# Side-chain replacements in a nanobody directed at a PEGA domain

An arginine on a β-strand, set between an aspartate and a threonine with another arginine close by, marked the site examined here. The target was a PEGA domain-containing protein from unclassified Acidobacteriota, possibly a single domain of it, and the binder was a 115-residue nanobody. All structures and binding effects were computed, and none was measured.

Target sequence: MKLSPRLALAVLPALVLAVGGCRQHAWDGECDAVVLNTSQCAVTVFVDGWEAVTVEPDRTRTVDNIGSGRHILESKDPTGRLLERRYIELRGGEDYYWHIDSCAPQ

Starting nanobody: QVQLVESGGGLVQAGGSLRLSCAASGFTFRHAVFYWYRQAPGKEREWVAAIAGKGSYTEYADSVKGRFTISRDNAKNTVYLQMNSLKPEDTAVYYCYVDLDGEYWGQGTQVTVSA

Co-folded model of the target and the binder:
Amino acid sequence: MKLSPRLALAVLPALVLAVGGCRQHAWDGECDAVVLNTSQCAVTVFVDGWEAVTVEPDRTRTVDNIGSGRHILESKDPTGRLLERRYIELRGGEDYYWHIDSCAPQ
Amino acid sequence: QVQLVESGGGLVQAGGSLRLSCAASGFTFRHAVFYWYRQAPGKEREWVAAIAGKGSYTEYADSVKGRFTISRDNAKNTVYLQMNSLKPEDTAVYYCYVDLDGEYWGQGTQVTVSA
């Protein structure tokens, strides 16, 4: 047994979660992606093909509860035109930051 | 109530430096994403720099990259913009901005860079 349930488990799991961008009870793989939109257009973000959030110009939005591991992120303009596709890997430790500064296809 | 108060603007010769400050209150400073924007006369407001709420993530507009540095001091609830190697085209009103449950802008501080 890695940890004592009476003393260390409640504290250590919380402390381990505080160290990483993904939570350490990570069988649900909760990672966040923070989207900063400094472009001139609203941008819709997709995670693994699913529409996640629309970010208006000069706004910041967080996509919560993304599993750890490999993901495909896509951004589209208001007409549905693909602007960027990213292949990412999410690991424990850090949130993913995505700065979008252009309305032109990348 | 959310308040952002900029300071540190002024007149400086080209090649000089200024440090802008943005004092923040009325919200949890540690988690907010802060931005600097600027607006020159007759132009649209443009983004300059951003710092994520945890402080480890920064981004810069191409026009200021390598010359400007955004930073934060959690103990003082203050965000800074260190501006080095200033050029006349950096002349603008500089605004501190935070996106929380809405858009919150400071009053702006004038930076004027003379040739």

Residues were numbered sequentially along each chain, without an antibody numbering scheme. In the starting model, binder D99 in CDR3 faced the target arginines R59 and R61, while binder Y37 and Y97 hydrogen-bonded to target D58. Binder Y35 and W47 lay against target T38, and CDR2 met target L36, Y97 and H99. Each trial was built on, and compared with, the running best, initially the starting nanobody.

## Trial 1: A52->P

Against the target, the A52->P form was predicted to perform far worse than the running best. Binder A52 in CDR2 had rested against target Y97, but the proline variant could not be placed reliably. Proline restricts the backbone and removes its amide hydrogen, which may have distorted CDR2.

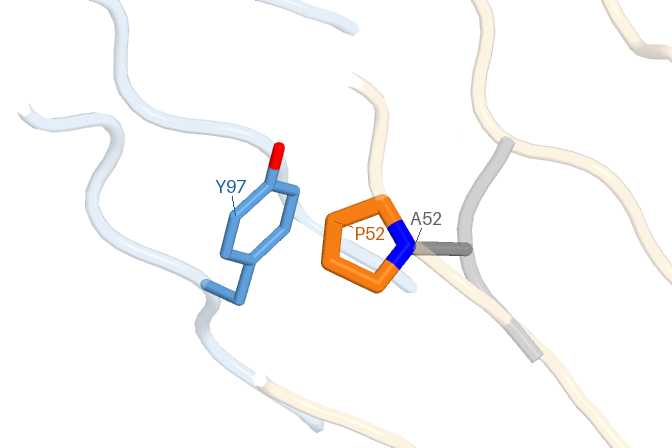
Binder A52->P near target Y97, with the old side chain gray, the new one orange and target residues blue. The close-ups each come from a single predicted structure, whose polar contacts are dashed; the text follows the consensus of the predictions, so the two can differ.

## Trial 2: D99->N

Relative to the running best, D99->N made the nanobody a much poorer predicted binder. Binder D99 had formed salt bridges with target R59 and R61 and a hydrogen bond to the T60 backbone. With asparagine, no dependable complex emerged. Because asparagine is nearly the same shape but neutral, the negative charge appeared to matter.

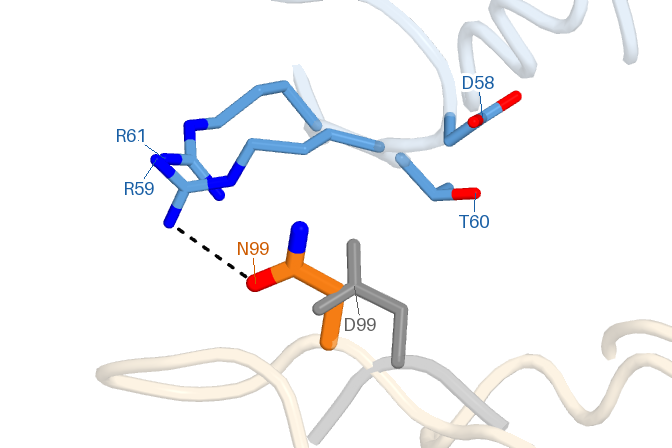
Binder D99->N beside target D58, R59, T60 and R61.

## Trial 3: D99->W

D99->W made predicted binding weaker. The tryptophan still lay against target R59, but the salt bridges and the hydrogen bond to T60 disappeared, as did the contact between binder E103 and target R59. An aromatic ring can sit favorably against arginine, which might explain why this loss was milder than with asparagine.

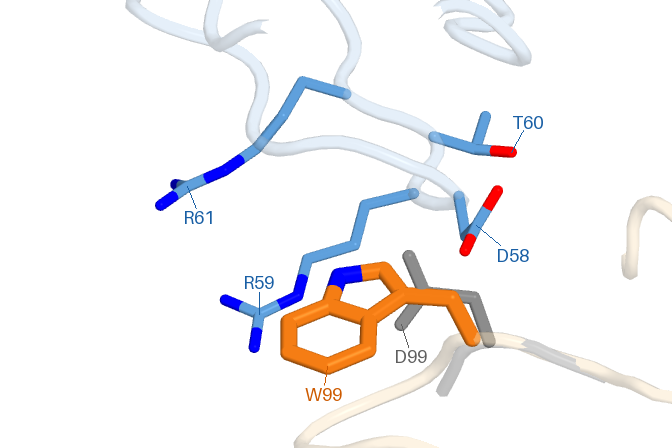
Binder D99->W beside target D58, R59, T60 and R61.

## Trial 4: Y35->W

For Y35->W, the prediction was a large reduction in binding. Binder Y35 in CDR1 had pressed against target L36 and T38 and hydrogen-bonded to T60, whereas the variant's position on the target was uncertain. Tryptophan is bulkier and has no hydroxyl, so it probably could not reproduce that fit.

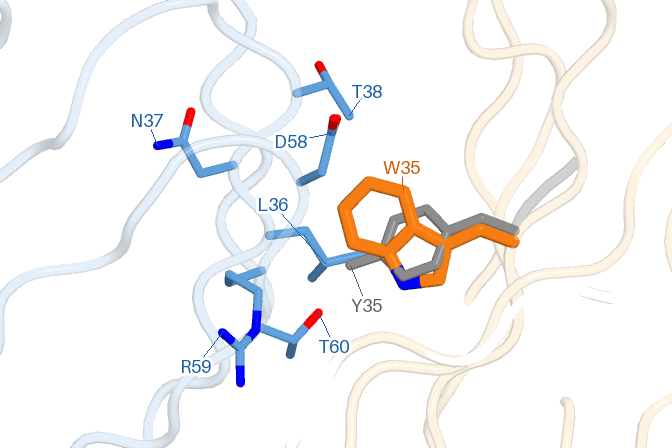
Binder Y35->W with target L36, N37, T38, D58, R59 and T60.

## Trial 5: F29->N

The F29->N form was predicted to perform better against the target than the running best, and the replacement was carried forward. Neither residue at this CDR1 position touched the target consistently, so contacts did not explain the gain. An indirect effect on the shape of the loop was one possibility.

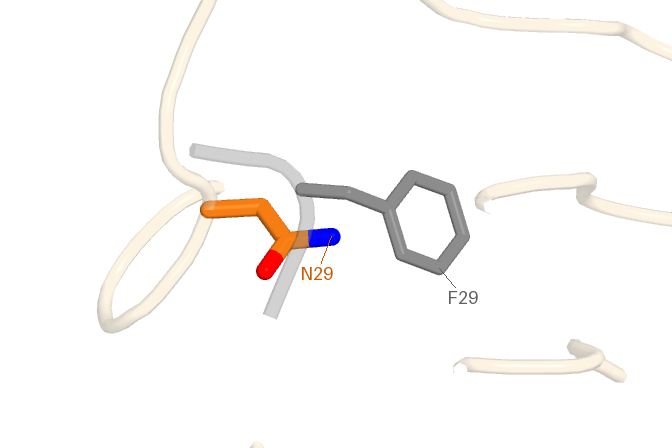
Binder F29->N, with the old binder laid onto the new pose and no target residue near enough to draw.

## Trial 6: A52->P

Relative to the running best, which now carried N29, A52->P gave a far poorer predicted binder. Alanine had again touched target Y97, and proline again left the complex unresolved. The change in CDR1 had not made CDR2 more tolerant.

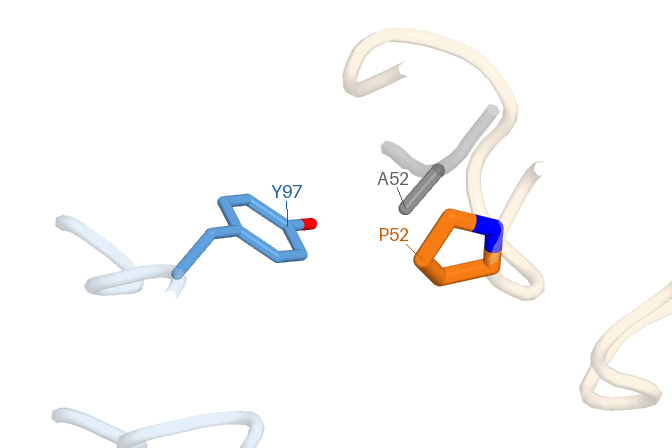
Binder A52->P next to target Y97.

## Trial 7: Y57->F

Y57->F made predicted binding stronger and joined N29 in the running best. Like the tyrosine, the phenylalanine in CDR2 lay against target L36 and Y97. Elsewhere, binder H31 gained contact with target T62, and binder E59 formed a hydrogen bond to target H99. The hydroxyl had shown no hydrogen bond to the target, and a wholly nonpolar side chain may have suited this hydrophobic patch better.

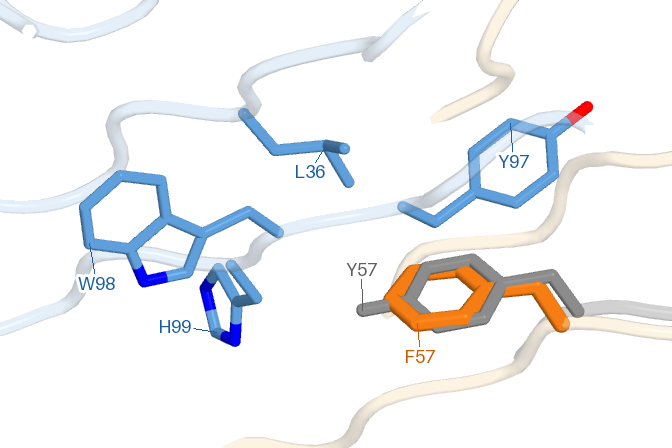
Binder Y57->F with target L36, Y97, W98 and H99.

## Trial 8: E103->R

For E103->R, the prediction was essentially unchanged binding, and the running best kept its glutamate. Both side chains at this CDR3 position contacted target R59. Arginine added a hydrogen bond to the backbone of target P57 but brought positive charge close to R59, and binder D99 no longer nestled against target T60. These effects may have cancelled.

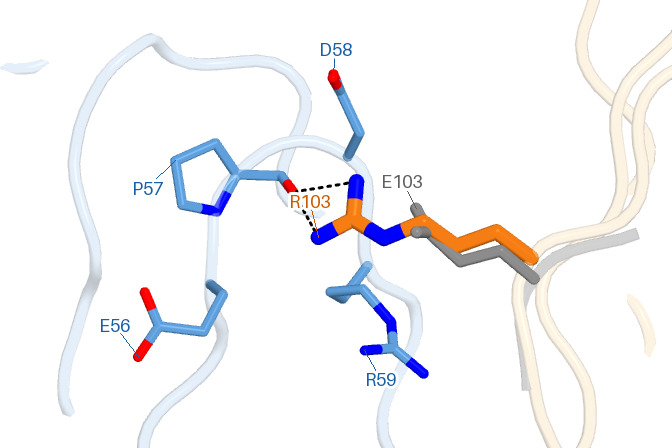
Binder E103->R near target E56, P57, D58 and R59.

## Trial 9: A52->P, G55->S and E103->R

The form combining A52->P, G55->S and E103->R was predicted to perform far worse than the running best, and its pose shifted. Binder P52 only grazed target Y97, while S55 hydrogen-bonded to that residue, a contact glycine had lacked. Binder R103 behaved as in trial 8, and the backbone of binder L100 gained a hydrogen bond to target R59.

In CDR1, however, binder R30 lost its salt bridges to target D32 and D95, and binder H31 lost its hydrogen bond to D32. Proline was the likeliest cause, given its effect alone, although the serine was never tested separately.

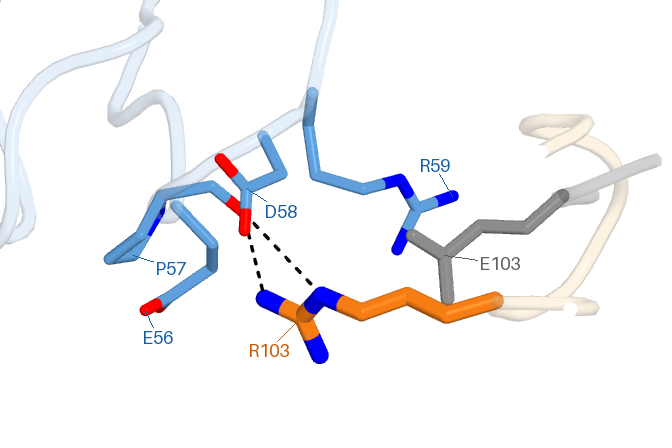
Binder E103->R, from the combined variant, near target E56, P57, D58 and R59.

## Trial 10: F57->P, E59->D and Y97->N

Relative to the running best, F57->P, E59->D and Y97->N together produced a much poorer predicted binder, in a different pose. Binder position 57 left target L36 and Y97 for E74 and R85. Binder position 59 exchanged its hydrogen bond to target H99 for one to Y87, and binder position 97 left target D58 to hydrogen-bond with R70. The new contacts apparently did not compensate for the old, but no single replacement could be blamed.

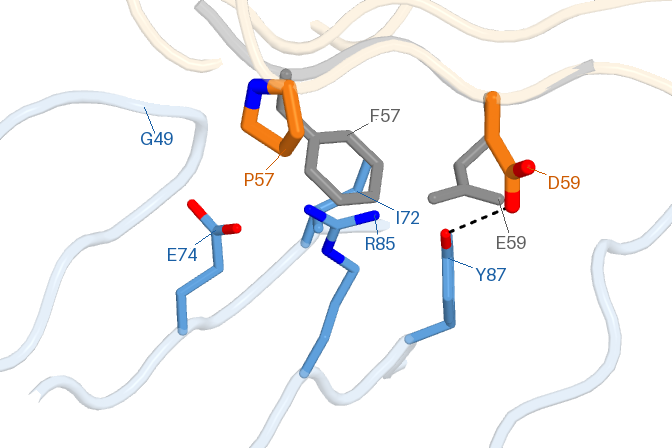
Binder F57->P and E59->D with target G49, I72, E74, R85 and Y87, the old binder laid onto the new pose.

## Trial 11: A52->P

A52->P made predicted binding much weaker in the running best carrying N29 and F57. The alanine's contact with target Y97 once more gave way to an ill-defined complex. Its recurrence across backgrounds suggested a problem with proline itself at this position.

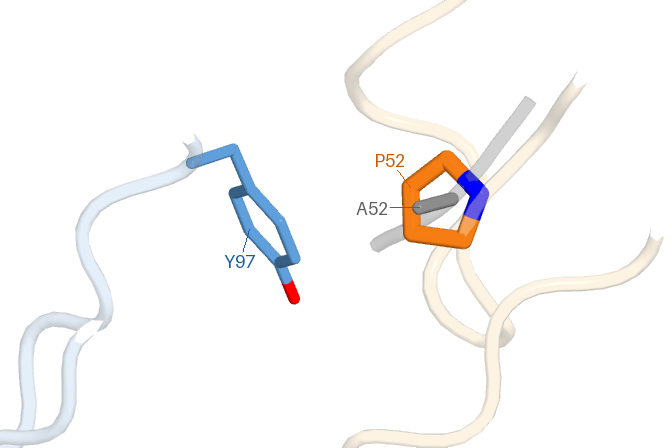
Binder A52->P alongside target Y97.

## Trial 12: D99->L

For D99->L, the prediction was sharply reduced binding. In the running best, binder D99 lay against target R59 and T60, paired with R59 and R61, and hydrogen-bonded to the T60 backbone. The leucine variant found no credible placement. Leucine branches as aspartate does, but offers neither charge nor hydrogen bonding to this polar strand.

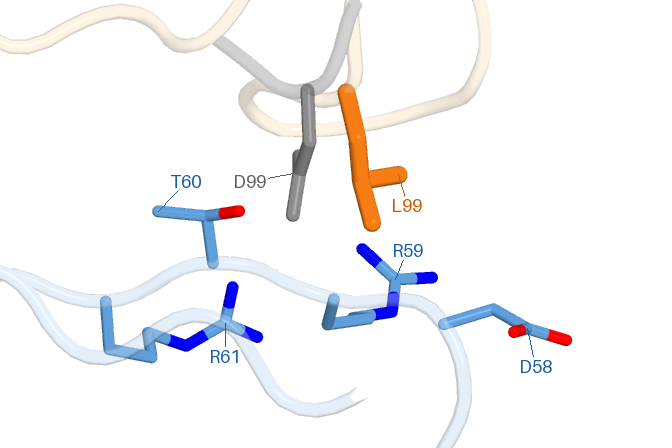
Binder D99->L beside target D58, R59, T60 and R61.

## Trial 13: D99->V

Against the target, the D99->V form was predicted to fare far worse than the running best. No trustworthy pose replaced the one in which aspartate engaged target R59, T60 and R61. A smaller hydrophobic residue also fell short, which argued against crowding as the main difficulty.

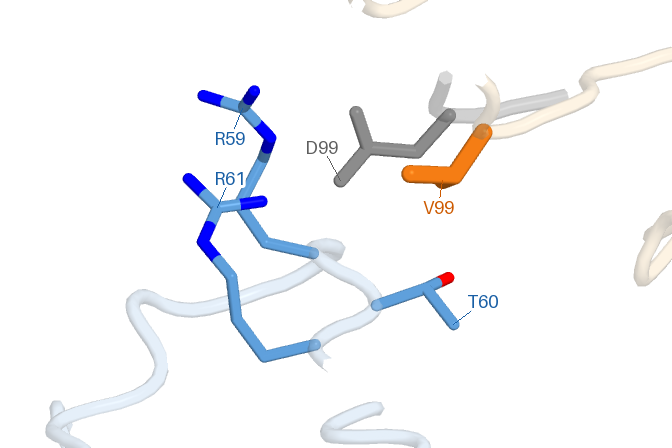
Binder D99->V with target R59, T60 and R61, the variant laid onto the earlier design's pose.

## Trial 14: D99->N

Relative to the running best, D99->N again gave a far poorer predicted binder, with no reliable placement. The gains from N29 and F57 were seemingly too small to offset losing the salt bridges to target R59 and R61.

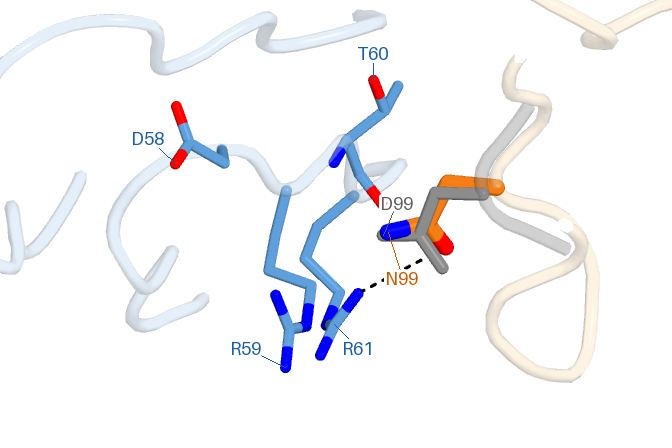
Binder D99->N near target D58, R59, T60 and R61.

## Trial 15: D99->Q

D99->Q made predicted binding much weaker, and the binding mode was indeterminate. Glutamine reaches further than aspartate and can hydrogen-bond, but cannot form salt bridges with target R59 and R61. Every substitute tried here, whether polar, aliphatic or aromatic, was uncharged and scored below aspartate, pointing to charge as the missing property.

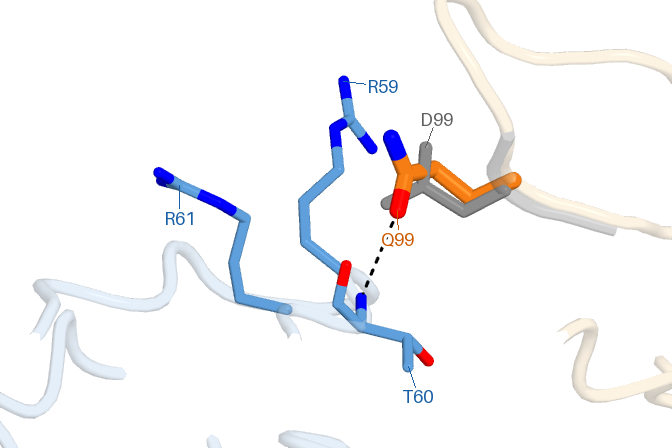
Binder D99->Q near target R59, T60 and R61.

## Trial 16: Y35->K

For Y35->K, the prediction was a severe drop in binding. Tyrosine's contacts with target L36, T38 and T60 gave way to a complex that could not be modelled with confidence. Lysine is flexible and charged, and has no flat face to set against L36. Taken with the tryptophan result, this suggested that the site suited tyrosine's particular ring size and hydroxyl.

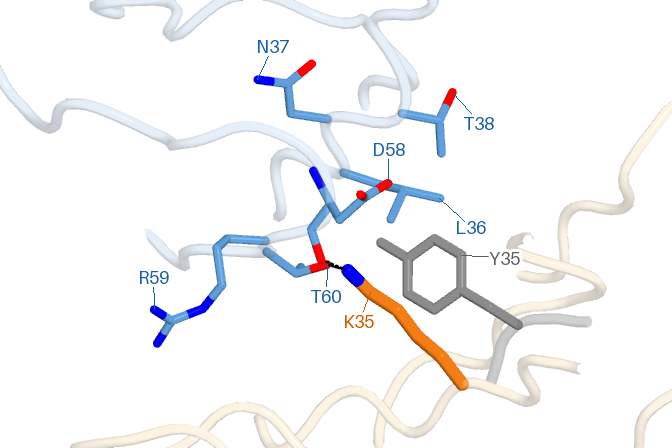
Binder Y35->K with target L36, N37, T38, D58, R59 and T60.

## Trial 17: F34->V, G53->T and E103->R

The form combining F34->V, G53->T and E103->R was predicted to outperform the running best, and all three replacements were carried forward. Binder position 34 in CDR1 had no lasting target contact before or after. In CDR2, T53 gave up the backbone hydrogen bond that glycine had made to target Y97. Binder R103 again hydrogen-bonded to the target P57 backbone while lying against the like-charged R59.

Elsewhere, binder H31 gained a hydrogen bond to target T62, and binder V33 came against target Y97. Binder E59 lost its hydrogen bond to target H99, and binder D99 its close fit against target T60. Since E103->R alone had been neutral, the gain probably involved V34 or T53, perhaps through a reseating of CDR1, but neither was isolated.

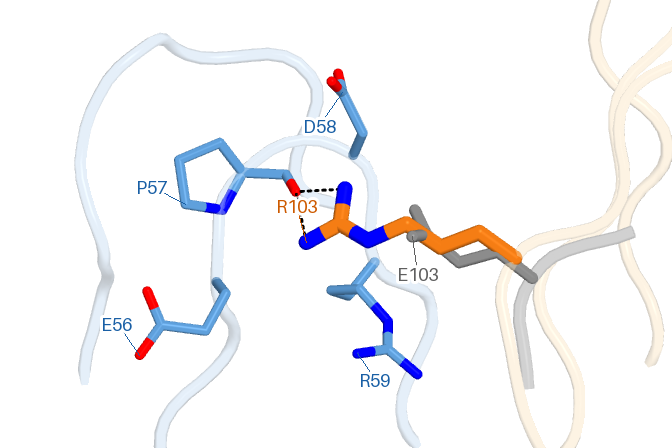
Binder E103->R, from the combined variant, with target E56, P57, D58 and R59.

## Trial 18: F57->M

Relative to the running best, F57->M gave a roughly equivalent predicted binder, and phenylalanine was retained. Methionine kept the contacts with target L36 and Y97. Binder E59 regained its hydrogen bond to target H99, while binder V33 lost touch with target Y97. The position thus seemed to accept a sizable nonpolar side chain with or without a ring.

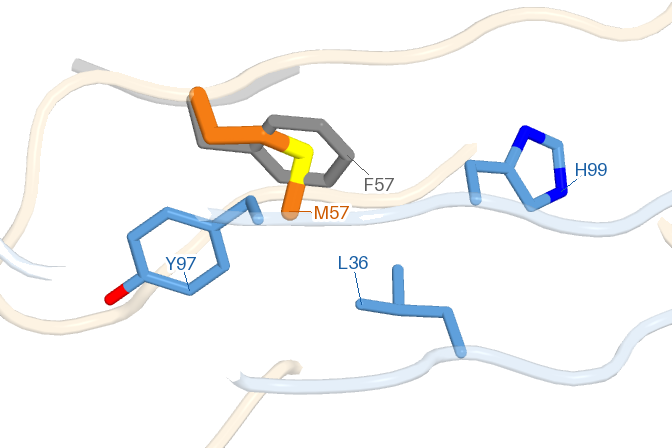
Binder F57->M with target L36, Y97 and H99.

## The resulting design

The best design overall came from trial 17 and carried F29->N, F34->V, G53->T, Y57->F and E103->R. It was predicted to bind far better than the starting nanobody, and its interface was modelled with confidence.

Final nanobody: QVQLVESGGGLVQAGGSLRLSCAASGFTNRHAVVYWYRQAPGKEREWVAAIATKGSFTEYADSVKGRFTISRDNAKNTVYLQMNSLKPEDTAVYYCYVDLDGRYWGQGTQVTVSA

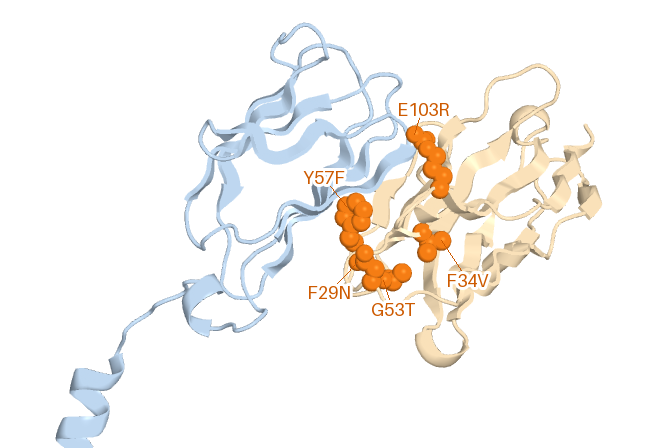
The whole final complex, with the target pale blue, the binder pale orange and side chains that differ from the start as orange spheres.

## What this target wanted from a binder

The predictions favored an aspartate at binder position 99, facing target R59 and R61, and a tyrosine at position 35, spanning target L36, T38 and T60. Around target L36 and Y97, they favored alanine over proline at binder position 52 and a nonpolar residue, phenylalanine or methionine, at position 57.

Other contacts supported the final model but were not tested individually. Binder R30 and H31 supplied charged and polar partners for target D32, with H31 also bonding to T62 and D95. Binder V33 lay against target L36, T60 and Y97, and binder Y37 and Y97 hydrogen-bonded to target D58. Binder W47 covered target T38, H99 and D101, with binder E59 also touching H99.

Binder position 103 tolerated either glutamate or arginine. Positions 29, 34 and 53 changed in improved designs without the new residues consistently touching the target, so residues outside the interface also deserved attention. The predictions weighed against an uncharged residue at binder position 99, tryptophan or lysine at 35, proline at 52, and the joint replacement of positions 57, 59 and 97 that displaced the nanobody from its pose.